# Mutating an antibody Fv against a DUF3343 domain

The surface covered by this antibody combined a helix, neighbouring strands, and a mixture of hydrophobic and positively charged side chains. It belonged to a DUF3343 domain-containing protein from an Oscillospiraceae bacterium. All structures and binding outcomes described here came from computation, and none was measured.

Target sequence: MQRYCFTFRSITSAMQAQTLLKQAGIPAALMRTPSELRTHGCGYCLSVGEKSYFASESILMQGEKRYQKSYQRTEHGSWQEVEA

Starting Fv: VH: QVQLVQSGAEVKKPGSSVKVSCKASGGTFNNVTFGWVRQAPGQGLEWVGSVLPTLGTANYARKFQGRVTITADKSSNIAYMELTSLRFEDTAVYYCARDPFEVDEDDLDDYFMGLFVWGQGTTVTVSS VL: QSALTQPPSASGSPGQSVTISCTGTYNDPGDFDYVSWYQQHAGKVPKLMIFEVSIRLSGVPDRFSGSKSGNTASLTVSGLQAEDEADYYCSSSDKKLKTLVFGGGTKLTVL

Here is the predicted structure of the unmutated complex.
Amino acid sequence: MQRYCFTFRSITSAMQAQTLLKQAGIPAALMRTPSELRTHGCGYCLSVGEKSYFASESILMQGEKRYQKSYQRTEHGSWQEVEA
Amino acid sequence: QVQLVQSGAEVKKPGSSVKVSCKASGGTFNNVTFGWVRQAPGQGLEWVGSVLPTLGTANYARKFQGRVTITADKSSNIAYMELTSLRFEDTAVYYCARDPFEVDEDDLDDYFMGLFVWGQGTTVTVSS
Amino acid sequence: QSALTQPPSASGSPGQSVTISCTGTYNDPGDFDYVSWYQQHAGKVPKLMIFEVSIRLSGVPDRFSGSKSGNTASLTVSGLQAEDEADYYCSSSDKKLKTLVFGGGTKLTVL
Repeated sequence: MQRYCFTFRSITSAMQAQTLLKQAGIPAALMRTPSELRTHGCGYCLSVGEKSYFASESILMQGEKRYQKSYQRTEHGSWQEVEA
Repeated sequence: QVQLVQSGAEVKKPGSSVKVSCKASGGTFNNVTFGWVRQAPGQGLEWVGSVLPTLGTANYARKFQGRVTITADKSSNIAYMELTSLRFEDTAVYYCARDPFEVDEDDLDDYFMGLFVWGQGTTVTVSS
Repeated sequence: QSALTQPPSASGSPGQSVTISCTGTYNDPGDFDYVSWYQQHAGKVPKLMIFEVSIRLSGVPDRFSGSKSGNTASLTVSGLQAEDEADYYCSSSDKKLKTLVFGGGTKLTVL
């Protein structure tokens, strides 16, 4: 399963970002940050599909960066940071 | 925005059954927990049970086990609660509500957060 | 499955602080990490205010705060205002059983 996620420190910022993506026609799942990534103080994430990643990144960086980091799920189920 | 719209008020006789519907719109349905909460007149909130549509399995409060069935129809985005063998004390407003978080199908282990989006409620009156 | 005990009522004058307790009667205190607080004004649908003990939802004033110690969660309302008069319910989720229970509710009166 190829997935990307954008991490957030607050549920409010995650929900605001989800609304922006939805307004652009991009479904994003509001989830708890994967447990292996929670040590960075970001407890919330938006998960998007592979085809939606670059559009989502573009939307969430307009004006100000609305997320902390983004990650890609590997074939082995671990998470790898996407370099800005 | 996510909205939950419930079926209309019901007047039922003791011993009969009621099935309340909850149609979700404006968000995903399959990987989100939907809960049912009731409130009798002048009383507090009481959790009835919940369902995760992608699994189709439900969890019930001990008080209702054996009389309640909670289901979800993924094709229509409708959750249902059916309560059988109705009693006078089942008179209440029945709410459906949605958890804010989707679950990861590969990690179903961890989380019941709370009930963030609420339907308008369905009044069920049990009267002879 | 645990029961949650709340005081049936609480009161304070405008500007004061009021704390509402929510105590579990059994089960592992570690499962008490999933306590939520709901506000319900008369005749209205309940509103989720706080989840995971202390995390406020967007639009909830910061004068509402949550905490826990052992098997007791607390909702503190500081700078009490007239519109805070409502019923307050705690809930606890049991992650193992995938169940939820509400406390009996506390009627908060602003004097």

Residues are numbered sequentially along each chain, without a standard antibody numbering scheme.

In the starting model, heavy-chain F101 in CDR-H3 lay against target I11, L30, M31, R32 and Y44. Heavy-chain E102 paired its backbone with that of target L30, and heavy-chain D104 and D106 formed salt bridges with target R73. Light-chain F51 covered target I11 and Y44, while light-chain E52 formed a salt bridge with target R32. Each step was built on and compared with the best design up to that point, called the reference.

## Step 1: heavy-chain P100L

Heavy-chain P100L, in CDR-H3, gave a predicted gain. The proline had only grazed target L30, whereas the leucine settled against it. Leucine reaches farther from the backbone than the proline ring, so better hydrophobic contact was a likely cause, although removing proline also frees the backbone. This variant became the reference.

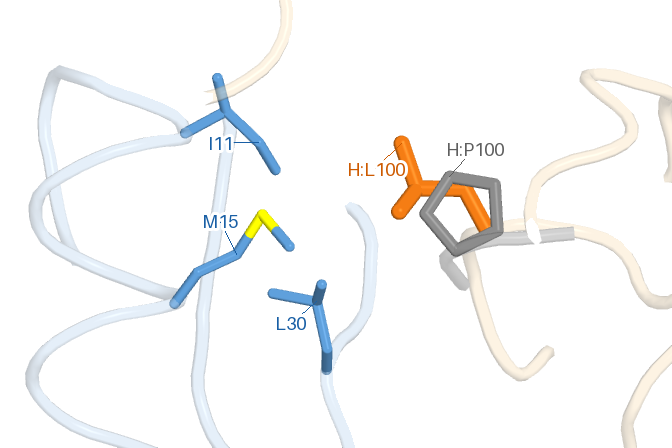
Heavy-chain P100L near target I11, M15 and L30, with the old side chain in gray, the new one in orange and target residues in blue. These views use one predicted model apiece and draw its polar contacts as dashes; the discussion ignores those that don't recur across predictions.

## Step 2: heavy-chain E102Y/D110Q

The CDR-H3 pair E102Y/D110Q caused a large predicted loss. Tyrosine at heavy-chain 102 kept both the contact with target A29 and the backbone hydrogen bond to L30, and neither residue at 110 engaged the target consistently. However, heavy-chain L100 lost its contact with target L30.

That loss may have mattered, as may the removal of two negative charges near an arginine-rich surface. The effects of the two mutations could not be separated, and neither was kept.

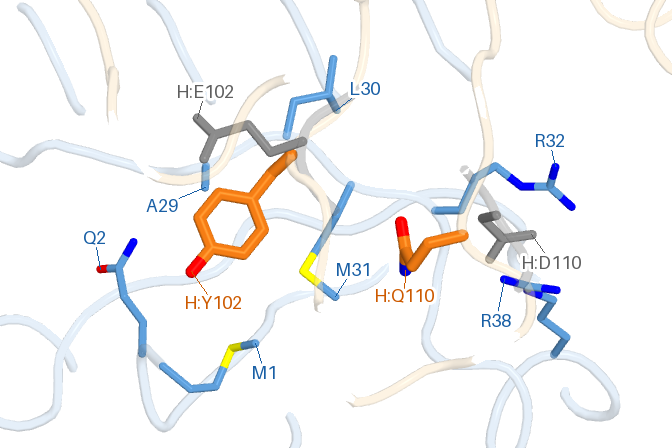
Heavy-chain E102Y/D110Q with target residues including Q2, A29, L30 and R38.

## Step 3: heavy-chain D106L

With heavy-chain D106L, also in CDR-H3, predicted affinity was essentially unchanged. In the current reference, the aspartate made only marginal contact with target R73, and the leucine rested against that residue. Arginine has a hydrocarbon stem that can accommodate a nonpolar neighbour, but this contact brought no evident benefit. The reference retained D106.

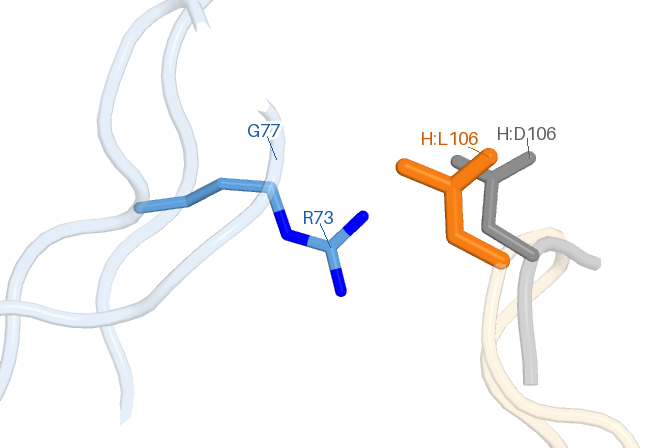
Heavy-chain D106L beside target R73 and G77.

## Step 4: light-chain E52Q/L57K

The design carrying light-chain E52Q/L57K, both in CDR-L2, came out far behind in the prediction. Previously, E52 had formed a salt bridge with target R32, and L57 had lightly brushed target I11. The variant could not be placed reliably on the target, so its contacts were unknown.

Glutamine lacks the charge needed for a salt bridge, and lysine added a positive charge near a hydrophobic patch. Either could have been harmful, and both were discarded.

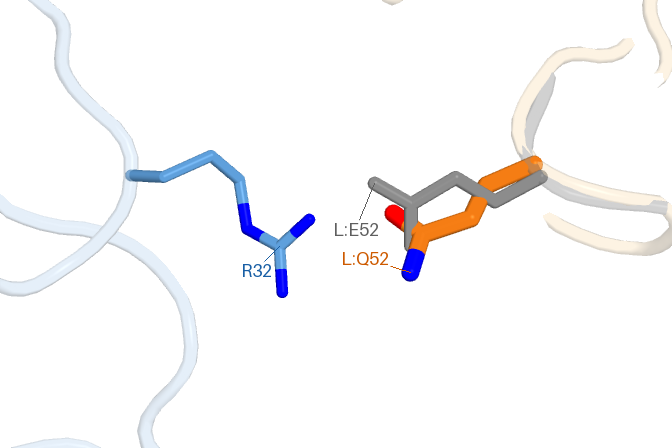
Light-chain E52Q near target R32, with the variant superimposed on the earlier design's pose.

## Step 5: heavy-chain G114T and light-chain E52D

Combining heavy-chain G114T in CDR-H3 with light-chain E52D made the modelled interaction stronger. The glycine had made no consistent target contact, but the threonine formed a hydrogen bond with target R32. The shorter aspartate preserved the light-chain salt bridge to the same arginine, which was now held by both chains.

At the edges, heavy-chain G26 lost a backbone hydrogen bond to target K22, and light-chain S58 lost contact with target T12. A better setting for R32 plausibly outweighed these losses, though the step did not show how much each mutation contributed. Both were carried forward.

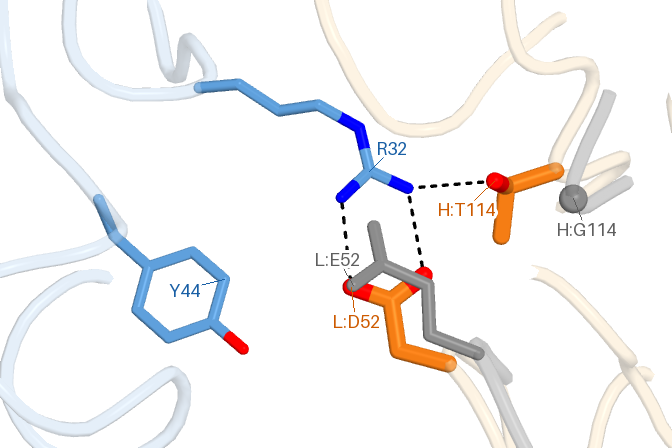
Heavy-chain G114T and light-chain E52D around target R32 and Y44.

## Step 6: heavy-chain F101I and light-chain D52P

Predicted affinity was much lower after heavy-chain F101I was combined with light-chain D52P. The phenylalanine had spanned target I11, L30, M31, R32 and Y44, and the aspartate had paired with R32. No dependable binding arrangement emerged for the variant.

Isoleucine lacks the broad face of an aromatic ring, while proline removes the charge and constrains the loop. Either change could have undermined the centre of the interface. The reference stayed as it was.

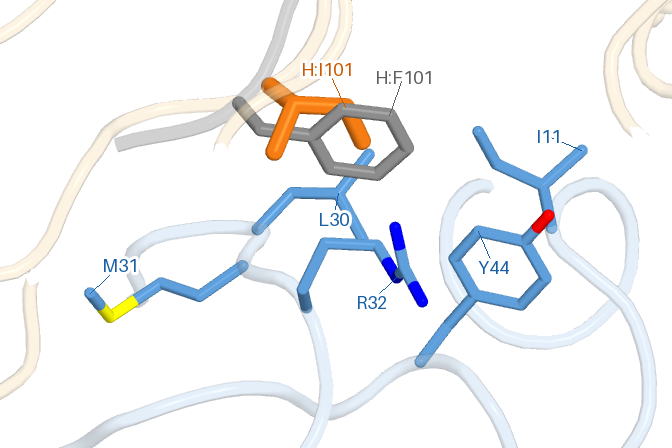
Heavy-chain F101I among target I11, L30, M31, R32 and Y44.

## Step 7: heavy-chain G26T/F101W

Heavy-chain G26T/F101W, spanning CDR-H1 and CDR-H3, produced a predicted loss. The faint contact of G26 with target K22 disappeared with threonine. Tryptophan touched the same target residues as F101 had, but heavy-chain T114 no longer hydrogen-bonded to target R32.

The larger ring may have disturbed the arginine without reaching any new surface, although an effect of G26T could not be excluded. The pair was dropped.

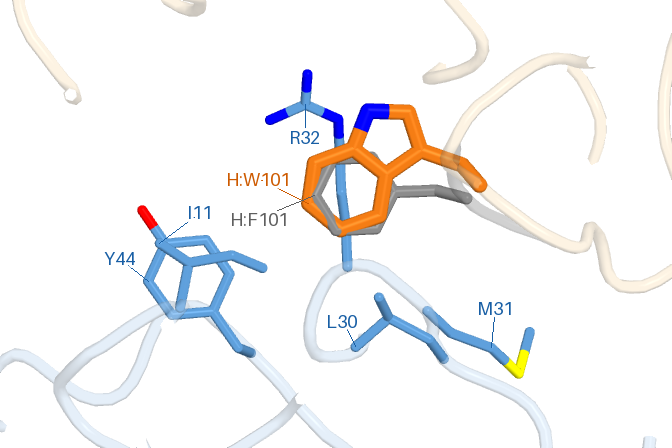
Heavy-chain F101W with target I11, L30, M31, R32 and Y44.

## Step 8: heavy-chain T33V

The CDR-H1 mutation heavy-chain T33V came out ahead in the prediction. Neither threonine nor valine made a lasting target contact. The new interactions arose in CDR-H3, where heavy-chain E102 and the backbones of V103 and E105 formed hydrogen bonds with target Q2.

Valine resembles threonine in shape but replaces its hydroxyl with a methyl group. It may have altered packing within the antibody and thereby repositioned CDR-H3, an indirect effect that the target contacts alone could not establish. V33 joined the reference.

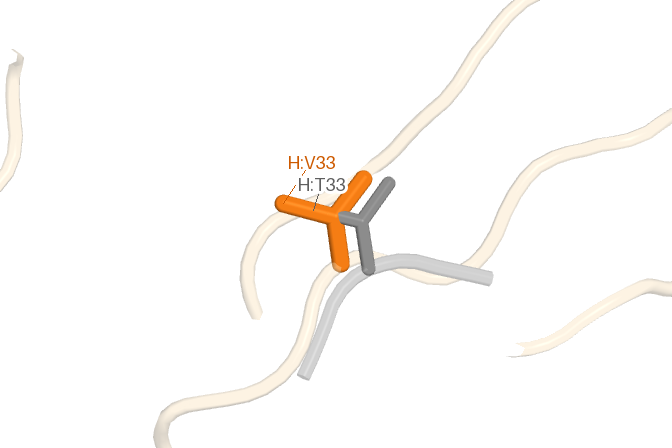
Heavy-chain T33V, with no target residue close enough to be drawn.

## Step 9: heavy-chain T114S

Heavy-chain T114S made the modelled interaction much weaker. Where threonine had hydrogen-bonded to target R32, serine scarcely reached it, and the CDR-H3 hydrogen bonds to target Q2 also vanished.

Serine retains a hydroxyl, so that group alone was evidently insufficient. The methyl branch of threonine probably helped to orient the hydroxyl and steady the loop. Because this was a single mutation, it directly showed the sensitivity of the position. T114 was retained.

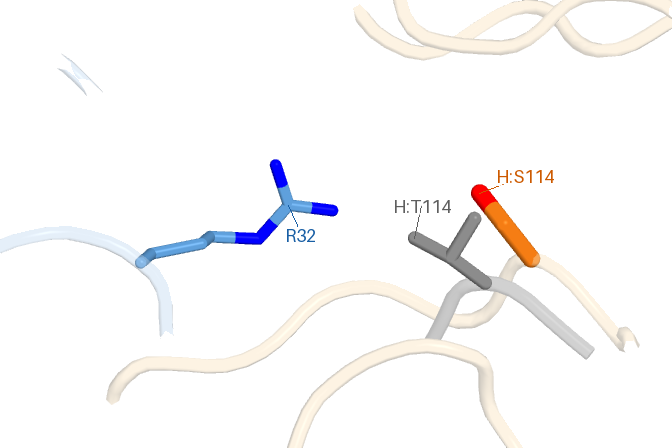
Heavy-chain T114S beside target R32.

## Step 10: light-chain Y34F

Light-chain Y34F, in CDR-L1, left the prediction about level. Tyrosine had leaned against target R32, while phenylalanine, lacking the hydroxyl, had no persistent target contact. This particular contact with the arginine therefore appeared to contribute little. The mutation was not adopted.

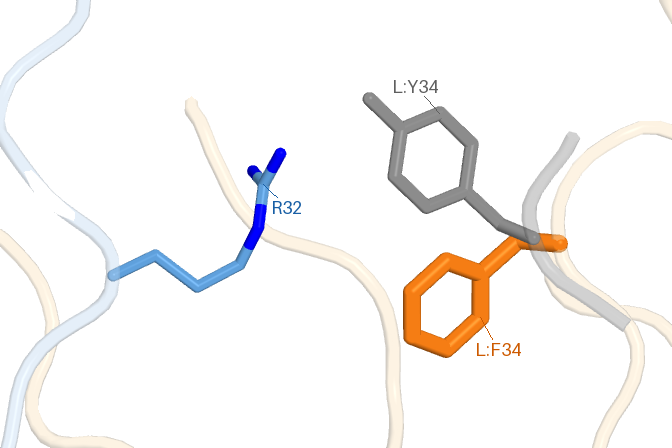
Light-chain Y34F near target R32.

## Step 11: heavy-chain L100F/D104K

A large predicted loss followed heavy-chain L100F/D104K in CDR-H3. Phenylalanine extended the contact at position 100 from target L30 to I11 and M15. Lysine kept the contact that D104 had made with target M31, but gave up the salt bridge to R73 and lay against target R3, bringing like charges together.

The antibody shifted on the target. Heavy-chain D107 met target P34, heavy-chain D109 hydrogen-bonded to S35, and light-chain D52 hydrogen-bonded to Y44, while the bonds to target Q2 were lost. Charge reversal was a plausible cause of the setback, though the bulkier ring may also have displaced the loop. Despite the added contacts, neither mutation was carried forward.

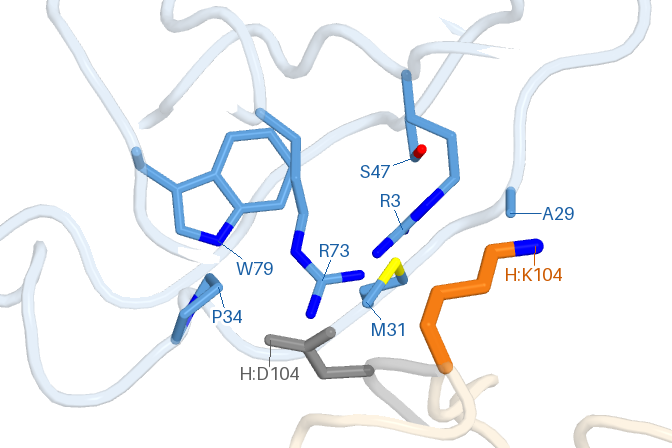
Heavy-chain D104K with target residues including R3, M31 and R73.

## Step 12: heavy-chain F101L/D106G

Predicted affinity was lower with heavy-chain F101L/D106G. Leucine maintained contact with target L30, M31, R32 and Y44 but no longer reached I11. In this reference D106 lay against target R73 and formed a salt bridge with it, whereas glycine made almost no contact. The hydrogen bond from heavy-chain T114 to target R32 disappeared too.

The earlier tolerance of D106L pointed toward F101L as the cause, but that test had used a different reference, and glycine also makes a loop more flexible. Both mutations were set aside.

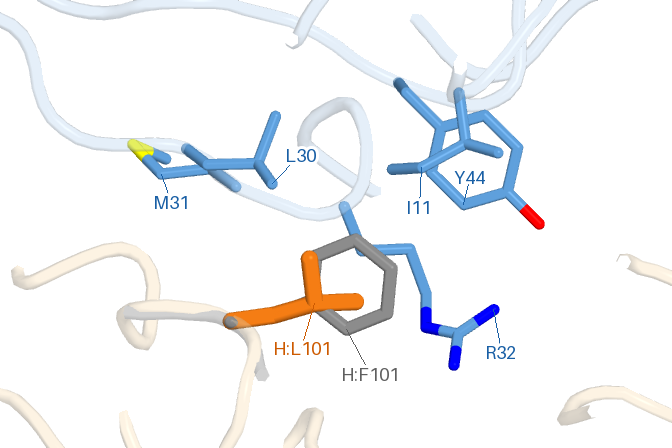
Heavy-chain F101L with target I11, L30, M31, R32 and Y44.

## Step 13: light-chain I55M

Light-chain I55M, in CDR-L2, brought no appreciable predicted change. Isoleucine had touched target I11, and the longer methionine lay against Y44 instead. Heavy-chain F112 gained contact with target R32, and light-chain D52 hydrogen-bonded to Y44. Meanwhile, light-chain K95 approached the similarly charged target R38, and heavy-chain V103 and E105 lost their backbone bonds to target Q2, with E105 no longer resting against it.

These changes may have roughly cancelled. The reference kept I55.

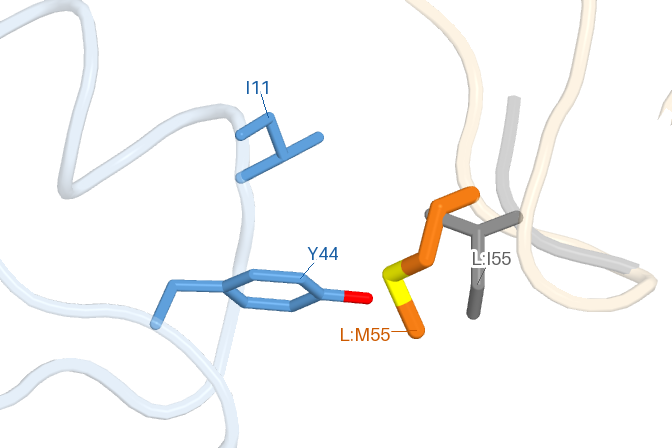
Light-chain I55M near target I11 and Y44.

## Step 14: light-chain Y34T

The modelled interaction was about as strong with light-chain Y34T as without it. The small threonine did not maintain the tyrosine's contact with target R32. Together with Y34F, this suggested that neither the aromatic ring nor its contact was essential. Y34 stayed in the reference.

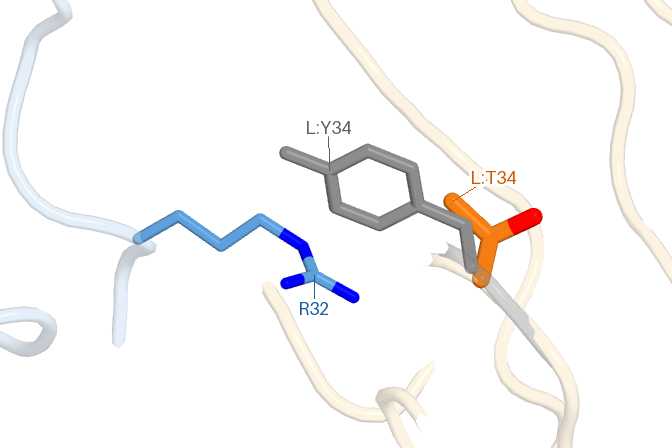
Light-chain Y34T near target R32.

## Step 15: heavy-chain L100R/T114V

Heavy-chain L100R/T114V fell far behind in the prediction. Arginine kept the leucine's contact with target L30 and also reached M15, but placed a charge against hydrophobic side chains. Valine preserved the shape of threonine without its hydroxyl, and the hydrogen bond to target R32 dwindled to a slight touch. The CDR-H3 bonds to target Q2 were lost again.

Alongside T114S, the result was consistent with position 114 needing both a branch and a hydroxyl, although L100R could have caused much of the loss. Neither mutation was kept.

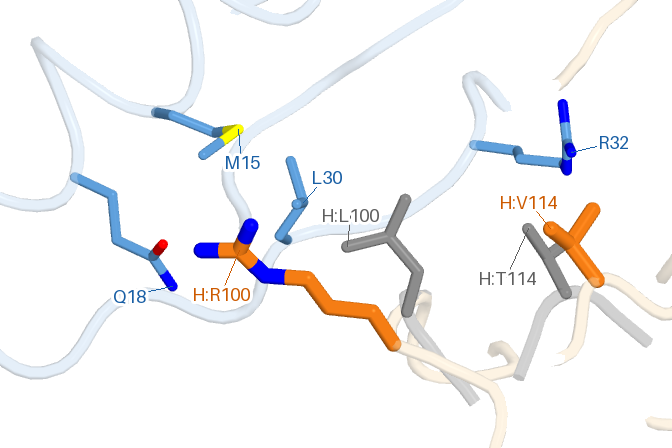
Heavy-chain L100R/T114V with target M15, Q18, L30 and R32.

## The resulting design

The best design was the reference established in step 8, carrying heavy-chain T33V/P100L/G114T and light-chain E52D. Its predicted affinity was much higher than that of the starting Fv, and its interface was modelled with confidence.

Final Fv: VH: QVQLVQSGAEVKKPGSSVKVSCKASGGTFNNVVFGWVRQAPGQGLEWVGSVLPTLGTANYARKFQGRVTITADKSSNIAYMELTSLRFEDTAVYYCARDLFEVDEDDLDDYFMTLFVWGQGTTVTVSS VL: QSALTQPPSASGSPGQSVTISCTGTYNDPGDFDYVSWYQQHAGKVPKLMIFDVSIRLSGVPDRFSGSKSGNTASLTVSGLQAEDEADYYCSSSDKKLKTLVFGGGTKLTVL

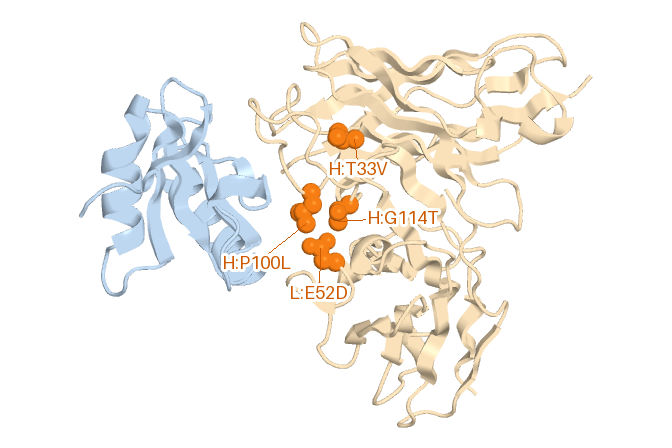
The whole final complex, with the target in pale blue, the binder in pale orange and side chains that differ from the start as orange spheres.

## What the predictions favor against this target

The predictions favored hydrophobic coverage of target I11, M15, L30, M31 and Y44. Heavy-chain F101 occupied the centre, supported by heavy-chain L100 and F116 and light-chain F51. Leucine outperformed proline at heavy-chain 100. Every variant replacing L100 or F101 fared worse, though each also carried a second mutation.

Target R32 was best served by an acidic residue at light-chain 52, aspartate in the best design, together with threonine at heavy-chain 114, where even serine was a poor substitute. Heavy-chain E102 supplied backbone pairing with target L30, while heavy-chain D104 and D106 paired with R73 and D110 with R38. Valine at heavy-chain 33 was favored without touching the target, possibly because it positioned CDR-H3 toward target Q2.

Light-chain 34 and 55 and heavy-chain 106 tolerated some substitutions without predicted benefit. The changes to avoid, judging largely from paired mutations, were removing the acid that faced R32, stripping several negative charges from CDR-H3, and placing positive charges beside the target's arginines or its hydrophobic patch.